Mutations in an antibody Fv designed against the stationary phase growth adaptation protein

A glutamine on a helix of the stationary phase growth adaptation protein marks this site, where two heavy-chain loops of a designed antibody Fv converge.

The target sequence is: MLDEVMQWKAFEAEDGTIFDLSFLDAKKVTYTHSFAGKPDVSYDFWVTYSCHCFTKDYPHQSEAEQQALAYVSPKETRPFCQQRYILARQHLCQIVENLASAEYTITDAGYGSYITAKVLTDDGETVWYHVPFRVYRERKKYRLHVLSAYPAPERRGGGKIGFFKIAYNLRMGKPLPSNPHK

The starting design is: VH: QVQLQQSGPRLVRPSQTLSLTCAISGDSISDSFSYWSWIRQSPSRGLEWLGRTAGISGGINDYAVSVKSRITVNPDTSRNQFTLQLNSVTPEDTALYYCAKENFRLDSGAFYIAYWGQGTLVTVSS VL: QSALTQPASVSGSPGQSITISCTGTSSKLRRLDSLSWYQQHPDKAPKVLLYEVSKRPSGVSSRFSGSKSGNTASLTISGLQAEDQADYHCSSSAGVDEWVFGGGTKLTVL

Predicted complex (target, then binder):
Amino acid sequence: MLDEVMQWKAFEAEDGTIFDLSFLDAKKVTYTHSFAGKPDVSYDFWVTYSCHCFTKDYPHQSEAEQQALAYVSPKETRPFCQQRYILARQHLCQIVENLASAEYTITDAGYGSYITAKVLTDDGETVWYHVPFRVYRERKKYRLHVLSAYPAPERRGGGKIGFFKIAYNLRMGKPLPSNPHK
Amino acid sequence: QVQLQQSGPRLVRPSQTLSLTCAISGDSISDSFSYWSWIRQSPSRGLEWLGRTAGISGGINDYAVSVKSRITVNPDTSRNQFTLQLNSVTPEDTALYYCAKENFRLDSGAFYIAYWGQGTLVTVSS
Amino acid sequence: QSALTQPASVSGSPGQSITISCTGTSSKLRRLDSLSWYQQHPDKAPKVLLYEVSKRPSGVSSRFSGSKSGNTASLTISGLQAEDQADYHCSSSAGVDEWVFGGGTKLTVL
């Protein structure tokens, strides 16, 4: 189900160009909840990224184009996408590492997943960079898996959820928060 | 209109650090699809790309292999400018230095150089 | 020697069309899908003419057009004018840490 790869091999294009992917290797991220006059509470997550963060299967691609771009992961083979790769290099890890920041609104994406988005401007036009993710607990270890990362012209809707509400419920073994508002 | 204005010393001694500044007007250094780079030009090497920054905190900088061990490109978002530092210079680093804005093309995932600064001739000599 | 090869010079008369070639000489430069062209007048900074082979930024005259065939890209200047006299550079961005520039072509308008 989840493509939890510890280390991503570089993509080598047919022309010999090497696209390093190690910035998406699994890493521990600490999110700190601060309170006025109280000790901080820290939440450590082991973060992993799906190959969907740098691959995309487009309908307009021929079978030859898809073969030329084929990236093999443990669960699937998908065409490498330079657009997604470049966006991820610039934005993805910073967004994920700062999910608890007031800058990033998290919404319920349904089916046990959450999503945030960052506004980007392309020559005066707005593009939303979406980052859907899931969290889960494995014994006493907390995991955050980034399901995808992609640009779209419209922000995906959904009910707001606080990151620390998610983290707290996960730590306490409570049901993950949901907010199916539109 | 985007404009890039360069400043910095024109004479640097061997083994010292070459430092140049590029001030941006008509655009924001933090623009999401813009990258900010340094390129130099000499009679012996022609145009040579040196490196880039994404202009945001935590973004990944890219440097040409030939200078990677000696170069740093730093954004300064508060002043809307970016800098070049090239350490341990030799006379072979004498060149006309340009700062530049690169545009990332969302459709193709490719880059091109959209705007160039006016150029600064830097001489490395005793 | 640059991995993008251009002729050192070309010339033409006002009103004619001329073509400047740019040929990739390495495996990384065989497709040239991201190739761009820059015009540089004497003592001036380069200016972009074309990107992604044939795309023209706003403000660039339609007299400048581009194409490619195999590992060779071409810049065509139609209706040649005196102010077109300049150096022309091709460039390709391969990966994230590689930019390659051709050696440049001096265009003389006679």

Numbering runs sequentially along each chain; antibody residues are labelled VH or VL, and other numbered residues belong to the target. Initially the glutamine, Gln90, meets VH Tyr35, VH Ala54 and VH Ile56. CDR-H3 covers Gln83, Ile86 and Leu87, CDR-H1 reaches Leu120, and VH Asp62 pairs with Arg89. All structures and binding outcomes here are computed rather than measured. Each variant is compared with the baseline, the best design up to that point.

VH S32T, in CDR-H1, leaves predicted affinity essentially unchanged. Threonine keeps the serine's contact with Leu120, touches His91 and adds a backbone hydrogen bond to Gln90, while VL Lys28 meets Asp15. These additions bring no evident benefit, and serine stays.

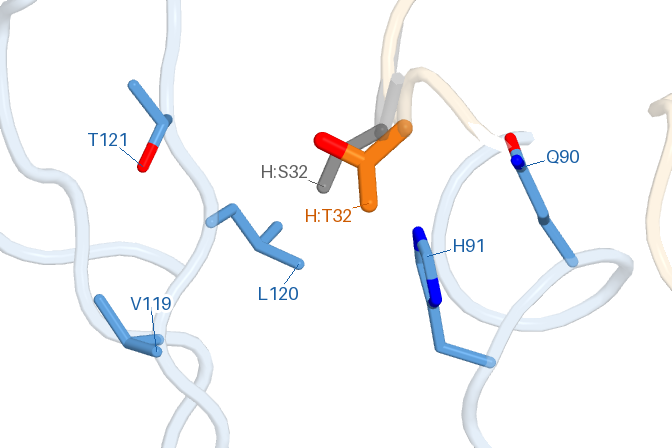
VH S32T is shown with the old side chain in gray, the new in orange, and target residues including Gln90, His91 and Leu120 in blue. The close-ups each come from a single predicted structure, whose polar contacts are dashed; a bond that most other predictions lack is treated as absent in the text.

With VH L106F, in CDR-H3, the Fv is predicted to bind far more weakly. Leucine lies against Gln83, Val127 and Pro151, and its backbone hydrogen-bonds to Gln83. The variant cannot be placed reliably on the target, so a ring too bulky for this space is only a possible explanation.

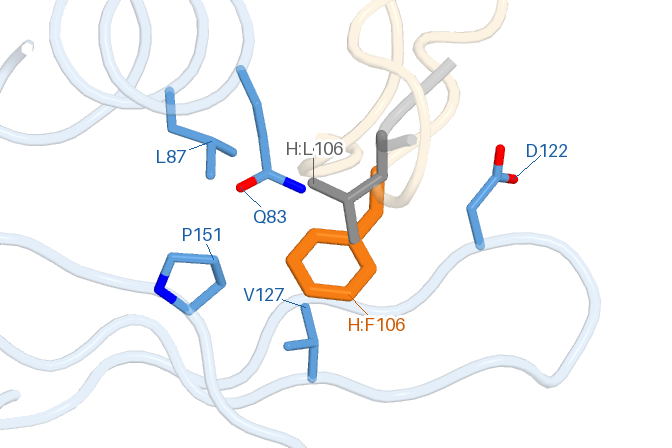
VH L106F is shown with Gln83, Leu87, Val127 and Pro151.

VH G59D, in CDR-H2, decreases predicted affinity. Glycine only grazes Gln90, and aspartate finds no lasting partner, so the contacts do not explain the loss. The loop may depend on glycine's backbone freedom.

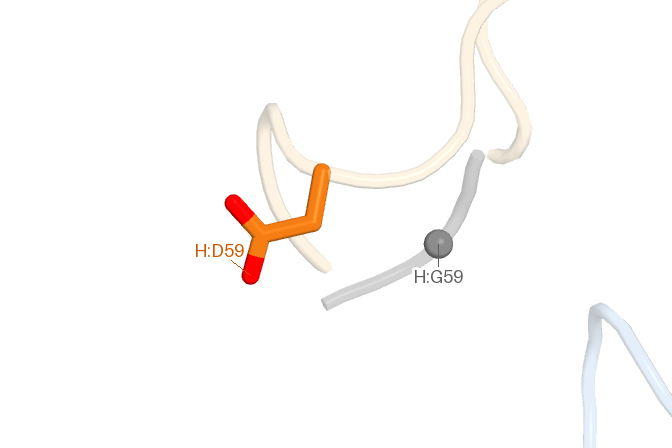
VH G59D is shown with the old binder laid onto the new pose and no target residue near enough to draw.

The CDR-H1 variant VH F33I is predicted to bind more tightly and becomes the baseline. Phenylalanine rests on Leu120, Thr121 and Asp122. With isoleucine the pose shifts: the side chain meets Leu87, Leu120 and Asp122, and its backbone hydrogen-bonds to Gln90 and the Thr121 backbone. VH Ser32 leaves Leu120, but VH Asp31 gains a salt bridge to Lys118 and its own backbone bond to Thr121, despite approaching the like-charged Glu103. The smaller, branched side chain probably lets the loop settle along the target strand.

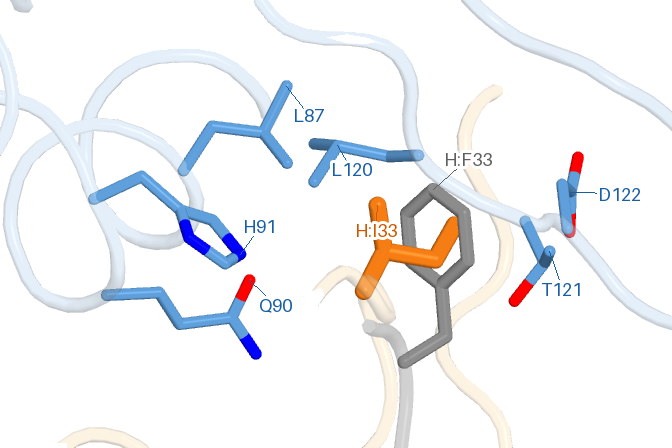
VH F33I is shown with Leu87, Gln90, Leu120, Thr121 and Asp122.

VH S32M sharply decreases predicted affinity. Methionine retains the backbone hydrogen bond that serine now makes to His91, and it spreads over His91, Lys118, Leu120 and Tyr129. However, VH Asp31 loses its bonds to Lys118 and Thr121, suggesting that the long side chain displaces polar interactions worth more than the added packing.

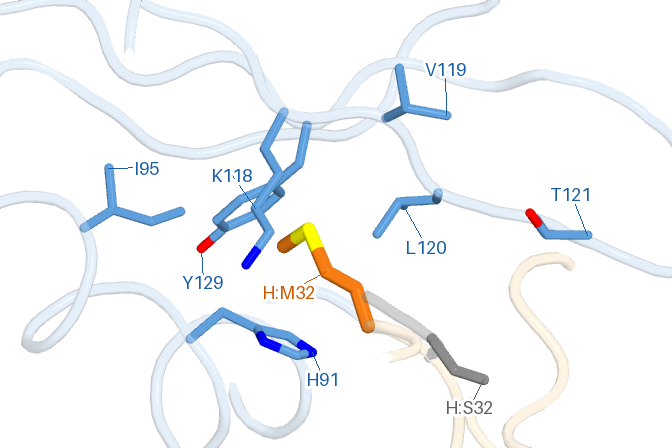
VH S32M is shown with His91, Lys118, Leu120 and Tyr129.

VH S32T, now beside VH Ile33, increases predicted affinity and is carried forward. The backbone bond to His91 persists, and VL Lys28 gains contact with Asp15, although that also happens in the earlier, neutral threonine variant. The contacts therefore leave the gain unexplained; a branched residue may steady the loop in its shifted pose. The same mutation can evidently fare differently once a neighbour changes.

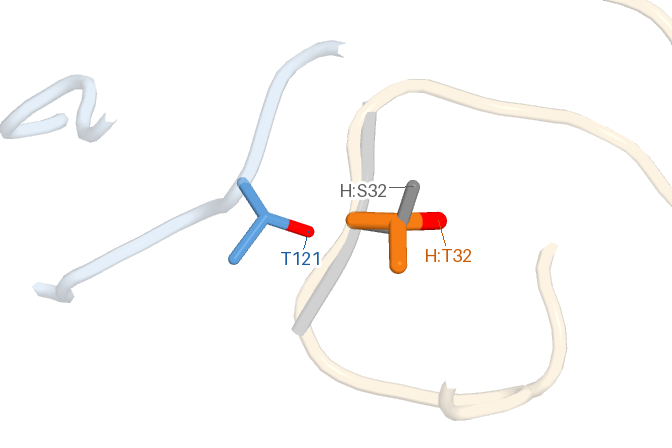
VH S32T is shown with Thr121.

VH D31S, in the same loop, is predicted to bind more weakly. Serine merely brushes Thr121 and Asp122, giving up the Lys118 salt bridge and the backbone bond to Thr121, and VH Ile33 leaves Leu87. Relief from the nearby charge of Glu103 apparently does not compensate.

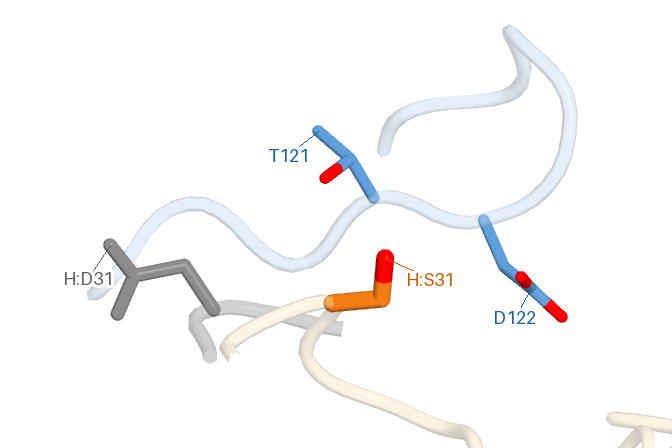
VH D31S is shown with Thr121 and Asp122, the old binder laid onto the new pose.

Further along CDR-H1, VH S34R decreases predicted affinity. Neither residue engages the target much: serine skims Gln90, and arginine skims Thr121 and Asp123. The cost seems indirect, since backbone hydrogen bonds disappear between VH Asp31 and Thr121 and between VH Ile33 and Gln90.

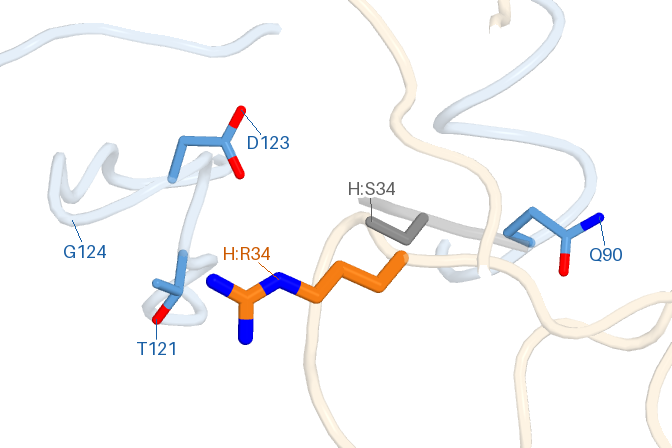
VH S34R is shown with Gln90, Thr121 and Asp123.

VH S34P is predicted to bind about as tightly as the baseline and is not retained. Proline rests on Asp122 in a shifted pose. VH Asp31 exchanges its backbone pairing with Thr121 for another hydrogen bond to that residue and moves from Glu103 toward Asp122, while VH Ile33 loses Leu87. Gains and losses appear to cancel.

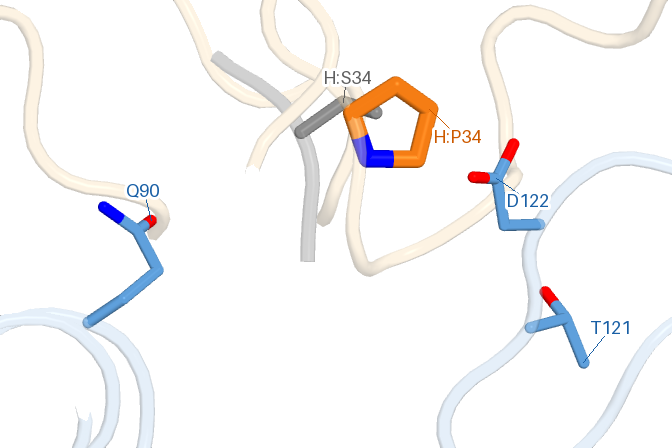
VH S34P is shown with Gln90, Thr121 and Asp122.

With VH F104Y, in CDR-H3, predicted affinity decreases. Phenylalanine covers Gln83, Ile86 and Leu87 on the helix, whereas tyrosine keeps only Ile86, and VH Gly109 loses its backbone hydrogen bond to Gln82. This largely hydrophobic patch probably accommodates the added hydroxyl poorly.

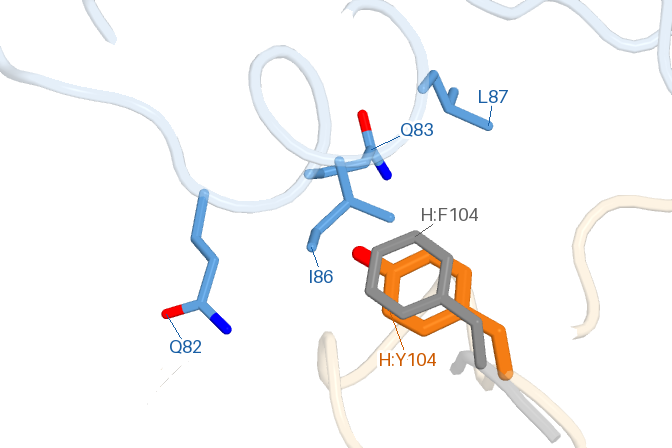
VH F104Y is shown with Gln82, Gln83, Ile86 and Leu87.

Also in CDR-H3, VH Y112F makes little difference to predicted affinity, and the baseline stands. Tyrosine has only a glancing contact with Asp123 and phenylalanine has no persistent one, so the hydroxyl probably contributes little.

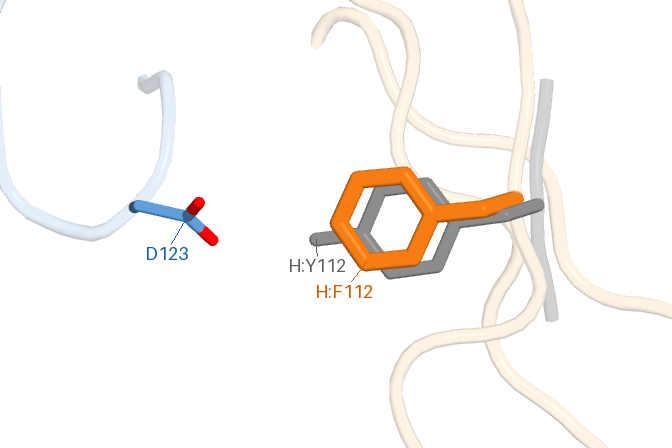
VH Y112F is shown with Asp123.

The CDR-H1 variant VH D31W is predicted to bind more weakly. Tryptophan preserves backbone bonding to Thr121 but cannot form the Lys118 salt bridge, and VH Thr32 loses its bond to His91. The missing charge is a likely cause, perhaps compounded by the ring's bulk.

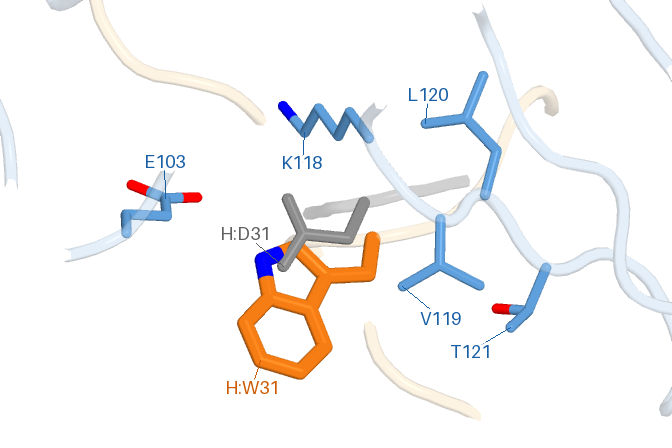
VH D31W is shown with Glu103, Lys118 and Thr121.

VH L106R, in CDR-H3, decreases predicted affinity. Arginine keeps the backbone bond to Gln83 and forms salt bridges with Asp122 and Glu125, but gives up leucine's packing, now against Gln83, Leu87 and Val127. Together with the phenylalanine variant, this suggests that a well-fitting aliphatic side chain matters more here than added bulk or charge.

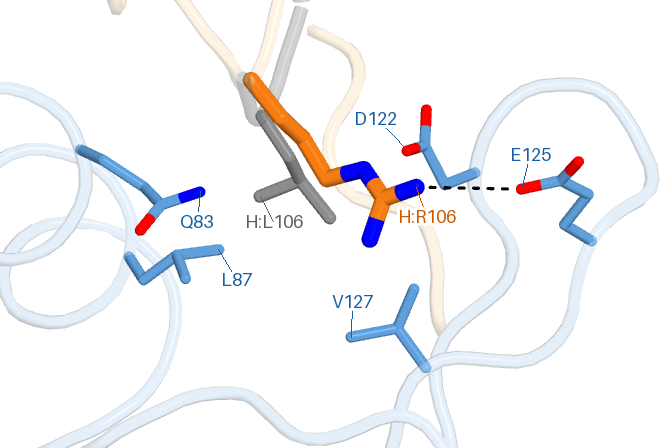
VH L106R is shown with Gln83, Asp122, Glu125 and Val127.

In CDR-L1, VL S27H leaves predicted affinity about level and is not kept. Serine hydrogen-bonds to the Asp15 backbone, while histidine bonds to the Glu14 backbone and leans on Asp15. One bond to this target loop seems to substitute for the other.

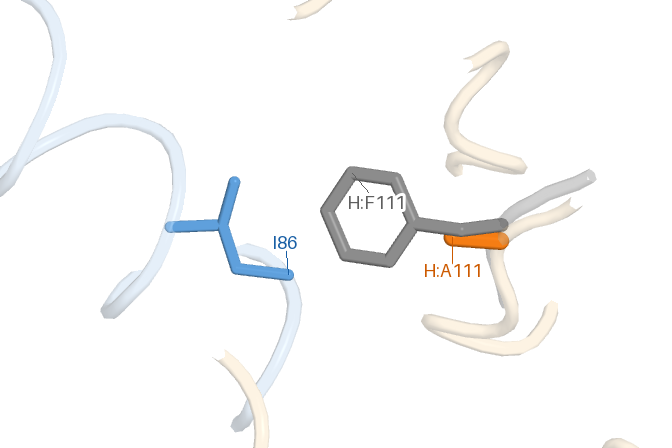
VH F111A is shown with Ile86.



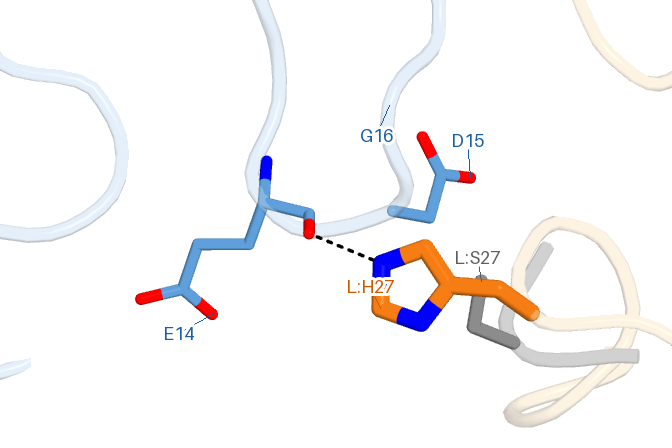
VL S27H is shown with Glu14, Asp15 and Gly16.

With VH D31Q, the Fv is predicted to bind more weakly. Glutamine maintains backbone bonding to Thr121 and contacts elsewhere are unchanged, but the Lys118 salt bridge is gone. Serine, tryptophan and glutamine all share this loss, which points to aspartate's charge as the valuable feature.

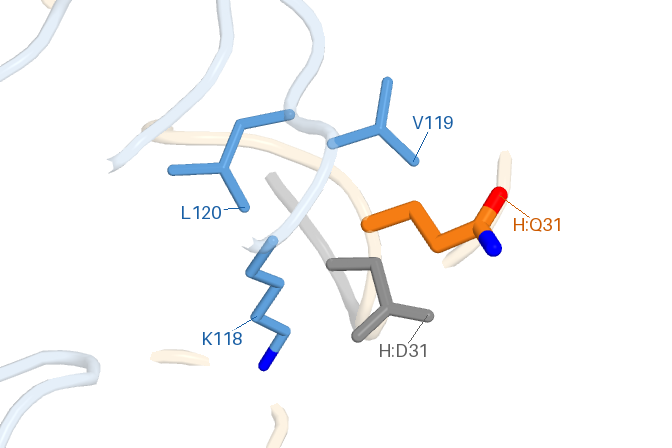
VH D31Q is shown with Lys118, Val119 and Leu120.

VL L29P, in CDR-L1, increases predicted affinity and joins the baseline. Neither leucine nor proline has a lasting target contact. However, VL Arg30 and VL Arg31 gain salt bridges with Glu14 and Asp15, respectively, and VL Ala94 meets Thr17. Proline's restricted backbone probably turns the arginines toward this acidic loop.

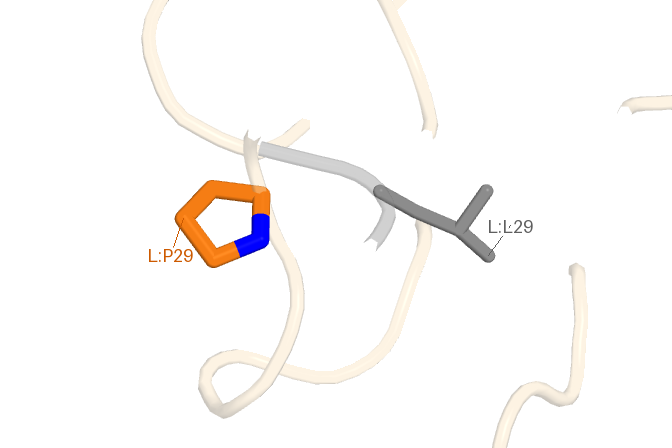
VL L29P is shown with no target residue near enough to draw.

The best design combines VH S32T, VH F33I and VL L29P and is predicted to bind far more tightly than the start. It retains VH Phe111 in CDR-H3: VH F111A, tried between VH L106R and VL S27H, is predicted to bind more weakly than its baseline. Phenylalanine rests on Ile86, whereas alanine makes no lasting contact, probably being too short to reach that hydrophobic side chain.

The final sequence is: VH: QVQLQQSGPRLVRPSQTLSLTCAISGDSISDTISYWSWIRQSPSRGLEWLGRTAGISGGINDYAVSVKSRITVNPDTSRNQFTLQLNSVTPEDTALYYCAKENFRLDSGAFYIAYWGQGTLVTVSS VL: QSALTQPASVSGSPGQSITISCTGTSSKPRRLDSLSWYQQHPDKAPKVLLYEVSKRPSGVSSRFSGSKSGNTASLTISGLQAEDQADYHCSSSAGVDEWVFGGGTKLTVL

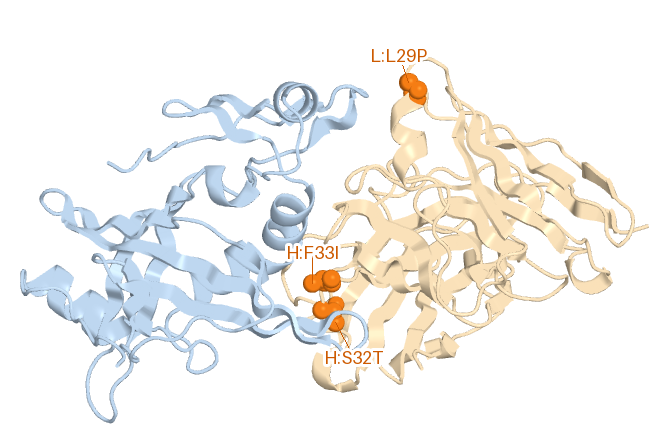
The final complex is shown with the target in pale blue, the binder in pale orange and the mutated side chains as orange spheres.

The predictions favor hydrophobic CDR-H3 side chains over Gln83, Ile86, Leu87 and Val127: phenylalanine at VH 104 and 111, and leucine at VH 106. Along the Lys118 to Asp122 strand, they favor aspartate at VH 31 and compact, branched residues at VH 32 and 33, with backbone bonds to Thr121 intact. They also favor glycine at VH 59 and proline at VL 29, beside arginines that meet Glu14 and Asp15. They disfavor a neutral VH 31, long side chains at VH 32 or 34, a hydroxyl on the VH 104 ring, an aromatic or basic VH 106, and truncation of VH 111.